Side-chain substitutions in a nanobody against a Moraxellaceae immunity protein

The target was an immunity protein 40 domain-containing protein from Moraxellaceae, possibly a single domain of it. Its site was mostly helical, combining a segment near the N terminus with a second stretch later in the chain.

Target sequence: MPIELIQDFFVLCNDEKILILGGDIYEKLQDGQFVATYDNWYYEGYNFSESIEMANIYLNKLNEENLYVSFILNN

Starting binder, a nanobody of 121 residues: EVQLVESGGRLVRTGGSLRLSCAASGDISNINSMGWFRQAPGKEREVVAEIGLSYGVTWHADFVKGRFTISRDNAKNTVYLQMNSLKPEDTAVYYCAAQSIFTRAGRYDHWGQGTQVTVSS

Backbone model:
């Protein structure tokens, strides 16, 4: 998921009560390949709204446009 | 909209402490998070700390961990940055910023005027 679409995804997660367990950050290269950045976070709680806030706080510090996020979810 | 007013920046000696405040006003019901940024002369602006306004989830940059603490006062819509063990390298203009629910992820769309922090040796 491109980083600029994450707010729309958070609205969806809030509406569907989706628990975000964490995520991994990838960089899209000029040739279209994705490479792992090894940046990630995890959430160990059970509150779906708090899990969204944690993801948002983590991702807000990432301001590059070529970054992509792979979320780990639990409904 | 949203207005952010910083205060508390001043001259302090190395090893000193200082608390910055950021008062948010206007249509603040649509703010997800707030943060503190800084910019020293000749350097790029960098994130110092962030806080979520619903659950108080915090994040601090590695270069300030153990020295700076972001916090909030729910009753006054105010975010603080407690700065301890100050070093000359902390000299910068400190900016308060807010992320609205309408902003694309990873972007702060409301900014204060900045407050100067100067740490003398």
């Amino acid at each position: 998921m491109p980083i600029e679409l994450i707010q729309d995804f958070f609205v969806l997660c809030n509406d569907e009560k989706i628990l975000i367990l964490g995520g991994d950050i990838y960089e899209k290269l000029q040739d279209g390949q994705f490479v792992a950045t090894y940046d990630n976070w995890y959430y160990e709680g059970y509150n779906f709204s708090e899990s969204i806030e944690m993801a948002n706080i983590y991702l807000n510090k990432l301001n590059e446009e070529n970054l992509y996020v792979s979320f780990i979810l639990n409904n | 909209e949203v207005q952010l007013v910083e205060s508390g920046g001043r001259l302090v000696r190395t090893g000193g402490s200082l608390r910055l405040s950021c008062a948010a006003s206007g249509d603040i019901s649509n703010i997800n998070s707030m943060g503190w940024f800084r910019q020293a002369p000749g350097k790029e602006r960098e994130v110092v700390a962030e806080i979520g306004l619903s659950y108080g989830v915090t994040w601090h940059a590695d270069f300030v961990k153990g020295r700076f603490t972001i916090s909030r006062d729910n009753a006054k819509n105010t975010v603080y940055l407690q700065m301890n063990s100050l070093k000359p390298e902390d000299t910068a203009v400190y900016y308060c910023a807010a992320q609205s629910i309408f902003t694309r992820a990873g972007r702060y769309d409301h900014w204060g005027q900045g407050t100067q922090v100067t740490v003398s040796s």

Numbering ran sequentially along each chain, without an antibody scheme. At the start, the binder's CDR2 loop lay against target Glu53 and its neighbors, while CDR1 and CDR3 reached target Asn60. All structures and effects on binding were computed predictions, and none was measured. Each design was compared with its parent sequence, the best design up to that point.

1. The first design changed Gly106 to Val in CDR3, where the glycine backbone had hydrogen-bonded to target Asn60. Engagement with the target was predicted to be enhanced, and the substitution was carried forward. The valine made no consistent contact, although binder Val47 now rested against target Lys61. These contacts did not clearly explain the gain; replacing a flexible glycine may have restrained the loop.

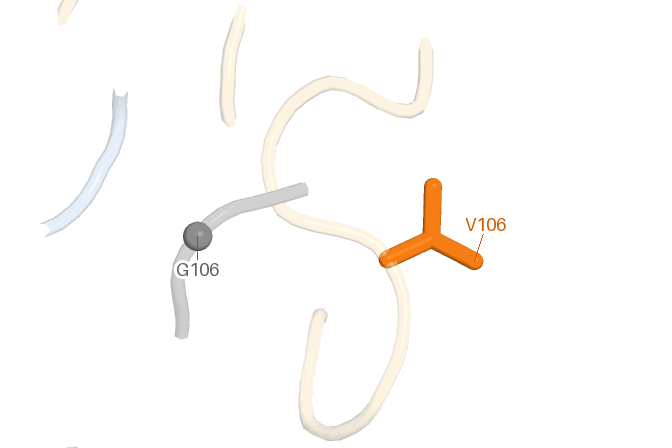
Gly106 to Val, with the old binder overlaid on the new pose, the old residue gray and the new orange; target residues, blue in close-ups, were too distant to draw. Each close-up shows one of several predicted models, with close polar atoms joined by dashes; only those that persist from model to model count as bonds in the text.

2. Gln99 to Met replaced a CDR3 residue that had hydrogen-bonded to target Asn56 and Asn60. This was likely a setback, and glutamine stayed. The variant could not be placed reliably on the target, plausibly because methionine lacks the amide that made those bonds.

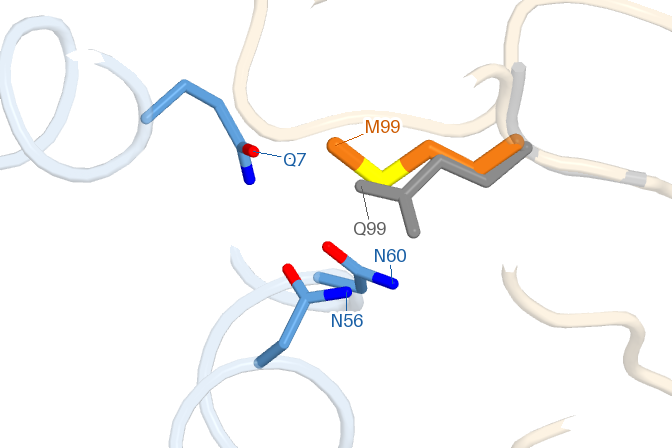
Gln99 to Met, with target Gln7, Asn56 and Asn60.

3. Tyr55 to Arg altered CDR2, where the tyrosine had lain against target Asn47, Ser49, Glu50 and Glu53, its backbone bonded to Glu53. The modeled complex was far less stable, and the substitution was dropped. No dependable binding geometry emerged. Despite the nearby acidic residues, a positive charge apparently could not replace the broad aromatic ring.

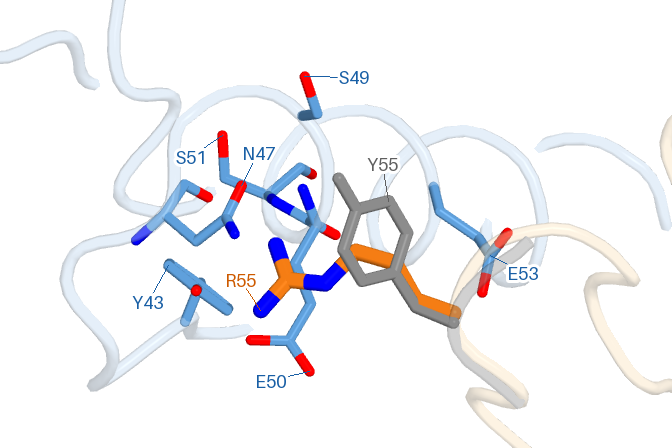
Tyr55 to Arg, overlaid on the earlier pose, with target residues including Asn47, Ser49, Glu50 and Glu53.

4. Arg107 to Asn shortened a CDR3 side chain that had rested on target Asn60. When it was modeled, the complex was essentially unaffected, and the parent sequence was retained. Asparagine only grazed Asn60, suggesting that the arginine's contact had contributed little.

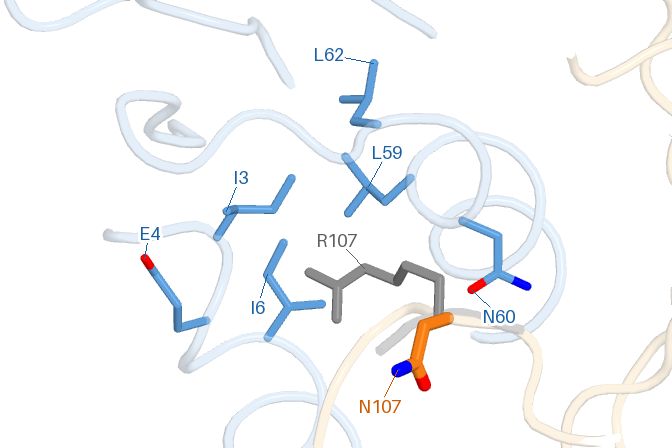
Arg107 to Asn, with target residues including Ile6, Leu59 and Asn60.

5. Asn32 to Thr changed a CDR1 residue in light contact with target Gln7 and Asn56. The variant was expected to keep roughly the affinity of the parent sequence and was not adopted. Threonine brushed target Glu53 and Asn56, apparently trading one marginal arrangement for another.

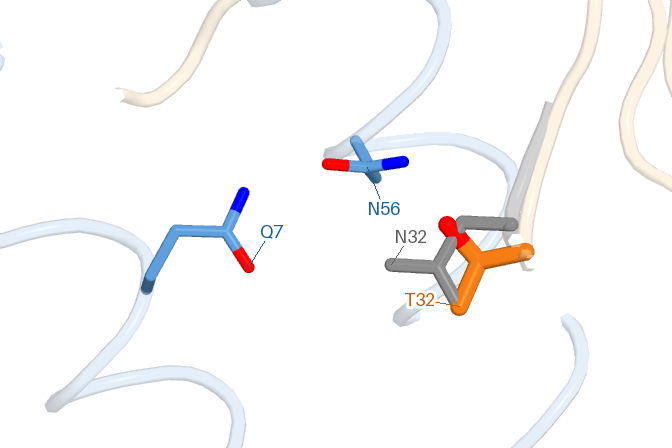
Asn32 to Thr, with target Gln7 and Asn56.

6. Arg104 to Ser replaced a CDR3 residue that had formed a salt bridge with target Asp8. This design about matched the parent sequence in predicted binding, so arginine remained. Serine only skimmed target Glu4 and Gln7. The bridge was probably worth little, as is common when water competes for the charges.

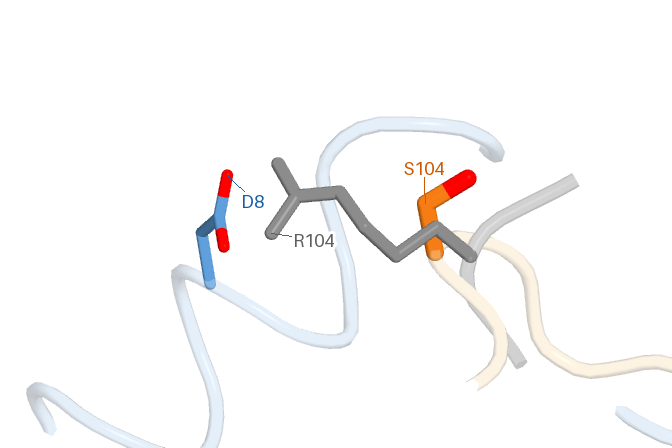
Arg104 to Ser, with target Asp8.

7. Ser54 to Asp added a charge in CDR2, where the serine backbone had hydrogen-bonded to target Glu53. Engagement was predicted to be preserved, and the parent sequence stood. The bond persisted despite the neighboring negative charges, and binder Trp59 gained contact with target Tyr58. A main-chain interaction may have made the side chain's identity less important.

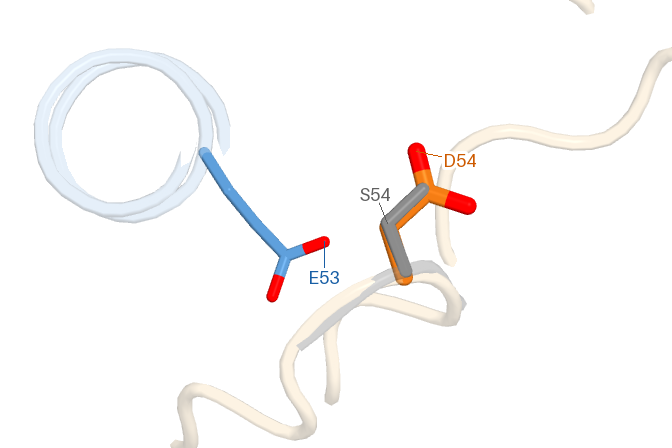
Ser54 to Asp, with target Glu53.

8. Arg104 to Thr again replaced the binder's salt-bridge partner for target Asp8. It was likely a wash and was not kept. Threonine scarcely reached target Glu4, supporting the inference that the bridge was dispensable.

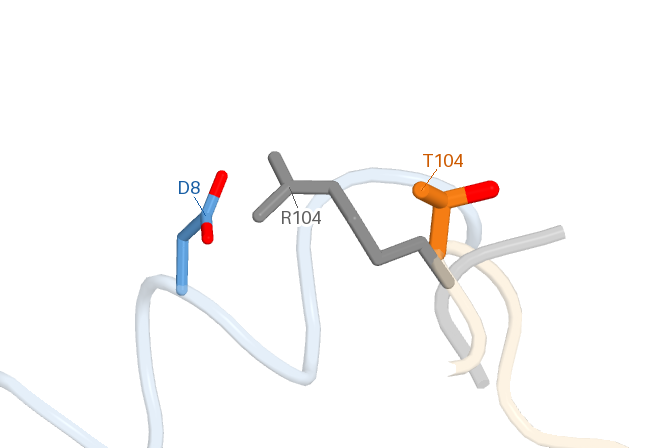
Arg104 to Thr, with target Asp8.

9. Asn32 to Ile put a hydrophobic side chain where the binder had lightly touched target Gln7 and Asn56. The computed complex was about equally stable, and asparagine stayed. Isoleucine grazed those residues and target Glu53. Elsewhere, binder Ala105 met target Glu4 while binder Val47 left target Lys61, small shifts that may have canceled.

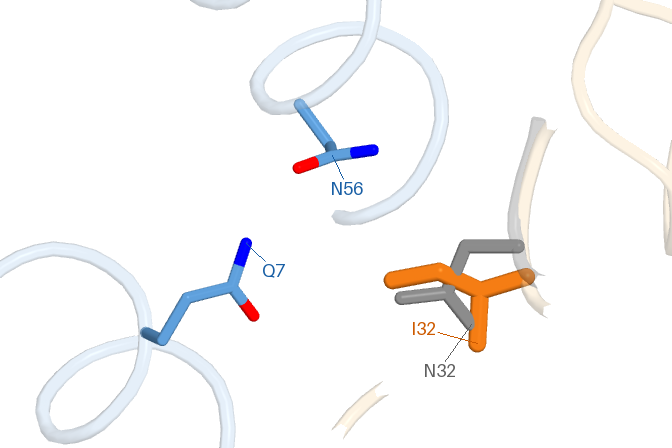
Asn32 to Ile, with target Gln7 and Asn56.

10. Ser33 to Leu enlarged a CDR1 residue that had hydrogen-bonded to target Asn60. When it was modeled, the complex was stabilized, and this design became the parent sequence. Leucine packed against target Asn56, Ile57 and Asn60. Binder Asn32 gained a hydrogen bond to target Gln7, and binder Glu50 exchanged its contact with Ile57 for a hydrogen bond to Asn60 and a salt bridge with target Lys61, which binder Val47 no longer touched. Better nonpolar coverage of the helix and the new polar pairings probably both helped.

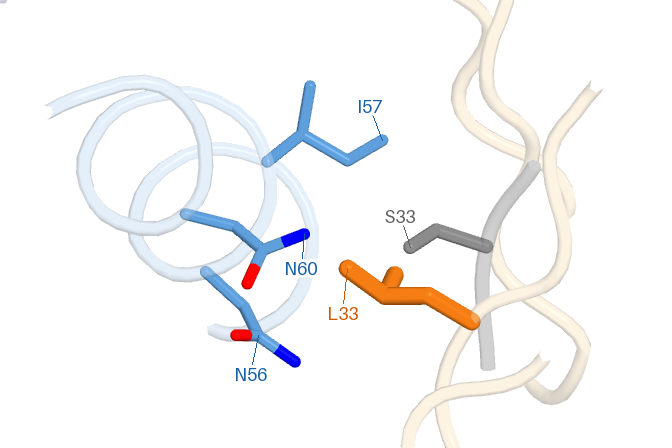
Ser33 to Leu, with target Asn56, Ile57 and Asn60.

11. Trp59 to Gln replaced a CDR2 ring that had lain across target Ile57 and Lys61. The variant was predicted to lose a great deal of affinity and was discarded. Its position on the target was uncertain. A small polar amide presumably could not cover the isoleucine and the lysine's hydrocarbon stem as the indole had.

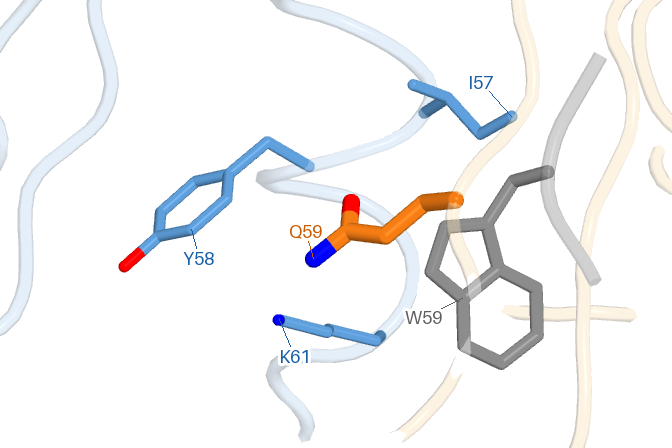
Trp59 to Gln, with target Ile57, Tyr58 and Lys61.

12. Val106 to Leu lengthened a CDR3 side chain that had made no lasting target contact. This design far outperformed the parent sequence in predicted binding and replaced it. Leucine settled among target Ile6, Gln7, Phe10, Leu59 and Asn60. Binder Gln99 switched a hydrogen bond from Asn60 to Gln7, and the backbone of binder Ser100 also bonded to Gln7. Binder Leu33 and Tyr55 lost their packing against target Asn60 and Glu53, respectively. The extra carbon likely let the side chain reach a largely hydrophobic patch spanning both helical segments.

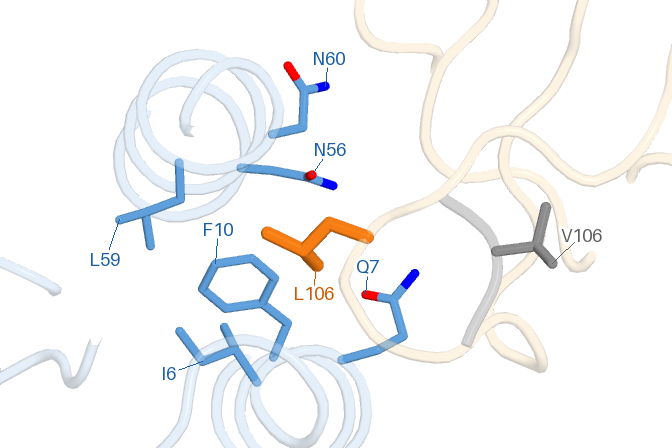
Val106 to Leu, with the old binder overlaid on the new pose, beside target Ile6, Gln7, Phe10, Asn56, Leu59 and Asn60.

13. Arg104 to Val changed a binder residue that by now only brushed target Glu4 and Leu5. Engagement was expected to be preserved, and the substitution was not taken up. Valine had no regular partner, and target Gln7 gained contact with binder Thr103 while losing its bond to binder Gln99. Position 104 again seemed peripheral.

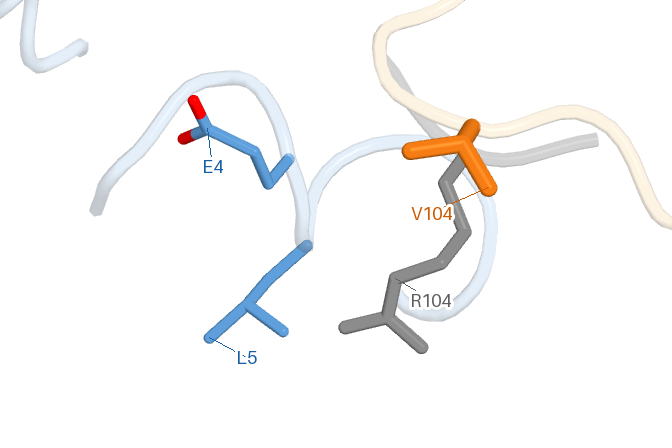
Arg104 to Val, with target Glu4 and Leu5.

14. Tyr108 to Thr replaced a CDR3 residue in slight contact with target Asn60. It was likely a major setback, and tyrosine was retained. Threonine hydrogen-bonded to Asn60, and binder Leu33 and Tyr55 gained contacts. However, binder Asn32, Glu50 and Leu53 lost their polar links to target Gln7, Lys61 and Glu53, respectively. The local contacts did not explain so large a loss; the ring may have supported the binder's own loop arrangement.

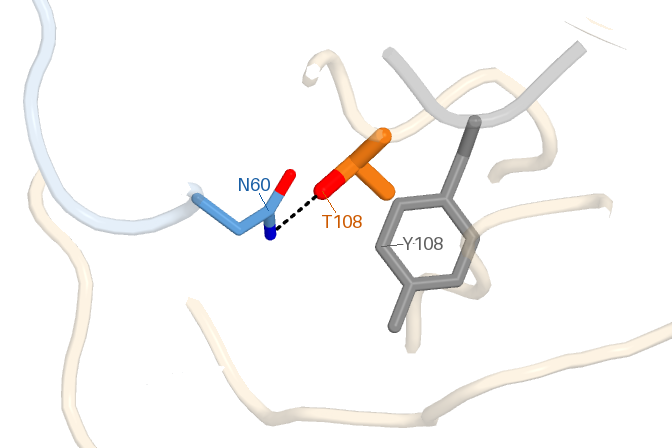
Tyr108 to Thr, with target Asn60.

15. Tyr55 to Asn changed the CDR2 residue that had covered target Asn47, Ser49 and Glu50 and bonded through its backbone to Glu53. The predicted complex was much less stable, so the parent sequence stood. No trustworthy placement was found. Together with the arginine variant, this suggested a need for the ring's flat packing surface.

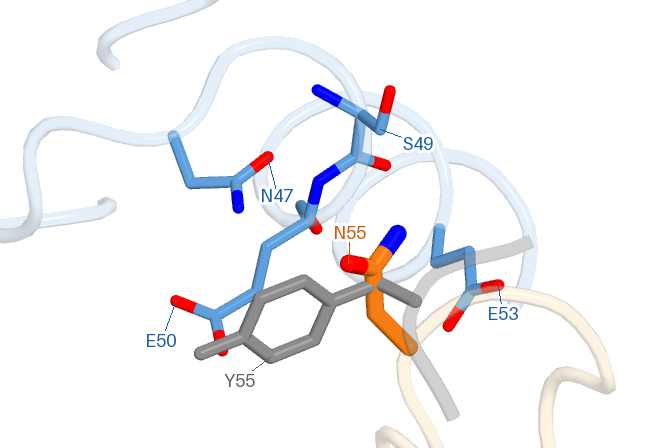
Tyr55 to Asn, with target Asn47, Ser49, Glu50 and Glu53.

16. Leu106 to His put a polar ring where the binder had contacted target Ile6, Gln7, Phe10, Leu59 and Asn60. When it was modeled, the complex was destabilized, and leucine stayed. Histidine kept only Asn60 of those partners and hydrogen-bonded to the backbone of target Leu62. Binder Gln99 and Ser100 lost their bonds to Gln7, while Gln99 regained Asn60 and binder Arg104 again paired with target Asp8. These polar gains apparently could not repay the lost hydrophobic packing.

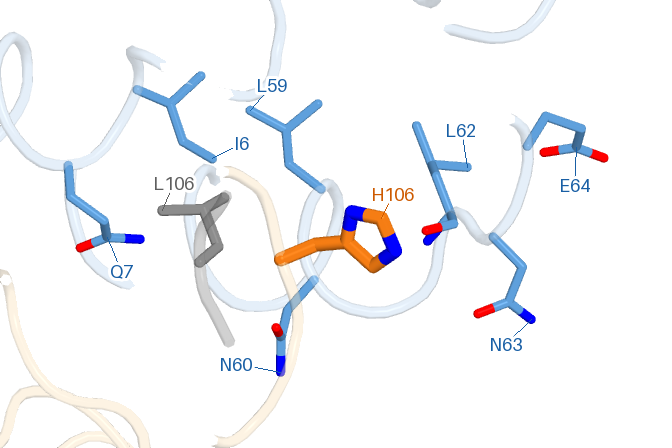
Leu106 to His, with target residues including Ile6, Gln7, Leu59, Asn60 and Leu62.

17. Ile101 to Leu moved the branch point of a CDR3 side chain that had rested against target Val11. The variant was predicted to lose affinity and was set aside. Leucine left Val11 and only grazed target Gln7, suggesting that shape mattered here as well as hydrophobicity.

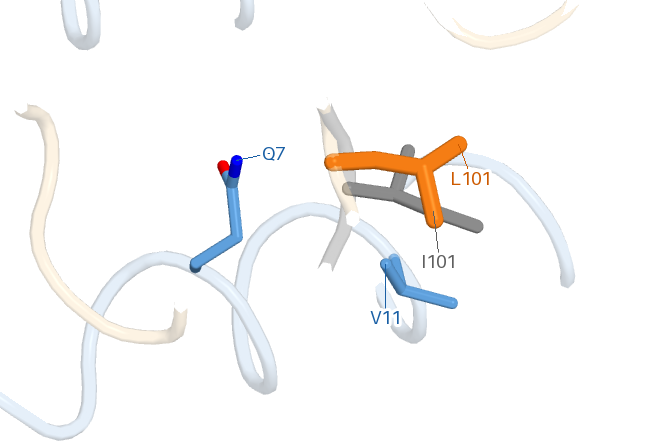
Ile101 to Leu, with target Gln7 and Val11.

The best design overall was design 12, which differed from the start by Ser33 to Leu and Gly106 to Leu, the latter by way of valine. Its predicted binding was far better than that of the start, and its interface was modeled with moderate confidence.

Final sequence: EVQLVESGGRLVRTGGSLRLSCAASGDISNINLMGWFRQAPGKEREVVAEIGLSYGVTWHADFVKGRFTISRDNAKNTVYLQMNSLKPEDTAVYYCAAQSIFTRALRYDHWGQGTQVTVSS

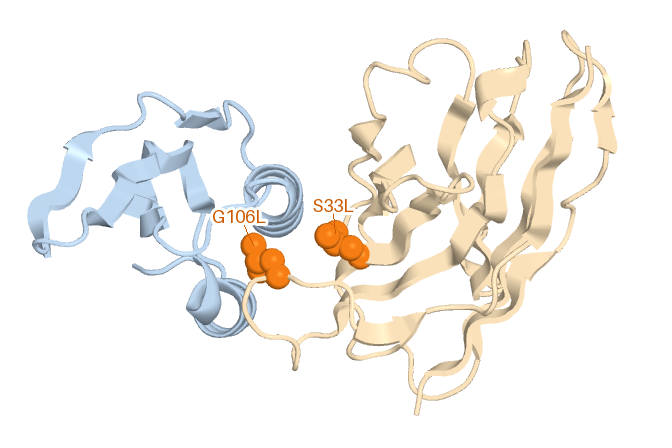
The whole final complex, with the target pale blue, the binder pale orange and side chains differing from the start as orange spheres.

For this target, the predictions favored well-fitted nonpolar side chains against the helices: binder Leu106 on target Ile6, Phe10 and Leu59, binder Leu33 on target Asn56 and Ile57, and the beta-branched binder Ile101 on target Val11. They also favored keeping aromatic rings at binder Tyr55, beside target Asn47 and Glu50, at binder Trp59, over target Ile57 and Lys61, and at binder Tyr108, despite its slight contact. Polar support came from the CDR2 backbone around target Glu53 and from the amide of binder Gln99 between target Gln7 and Asn56. Binder positions 32, 54, 104 and 107 tolerated the substitutions tried, without benefit. The predictions argued against exchanging those aromatic rings for small polar or charged side chains, removing the amide at 99, shifting the branch at 101, or placing a polar ring at 106.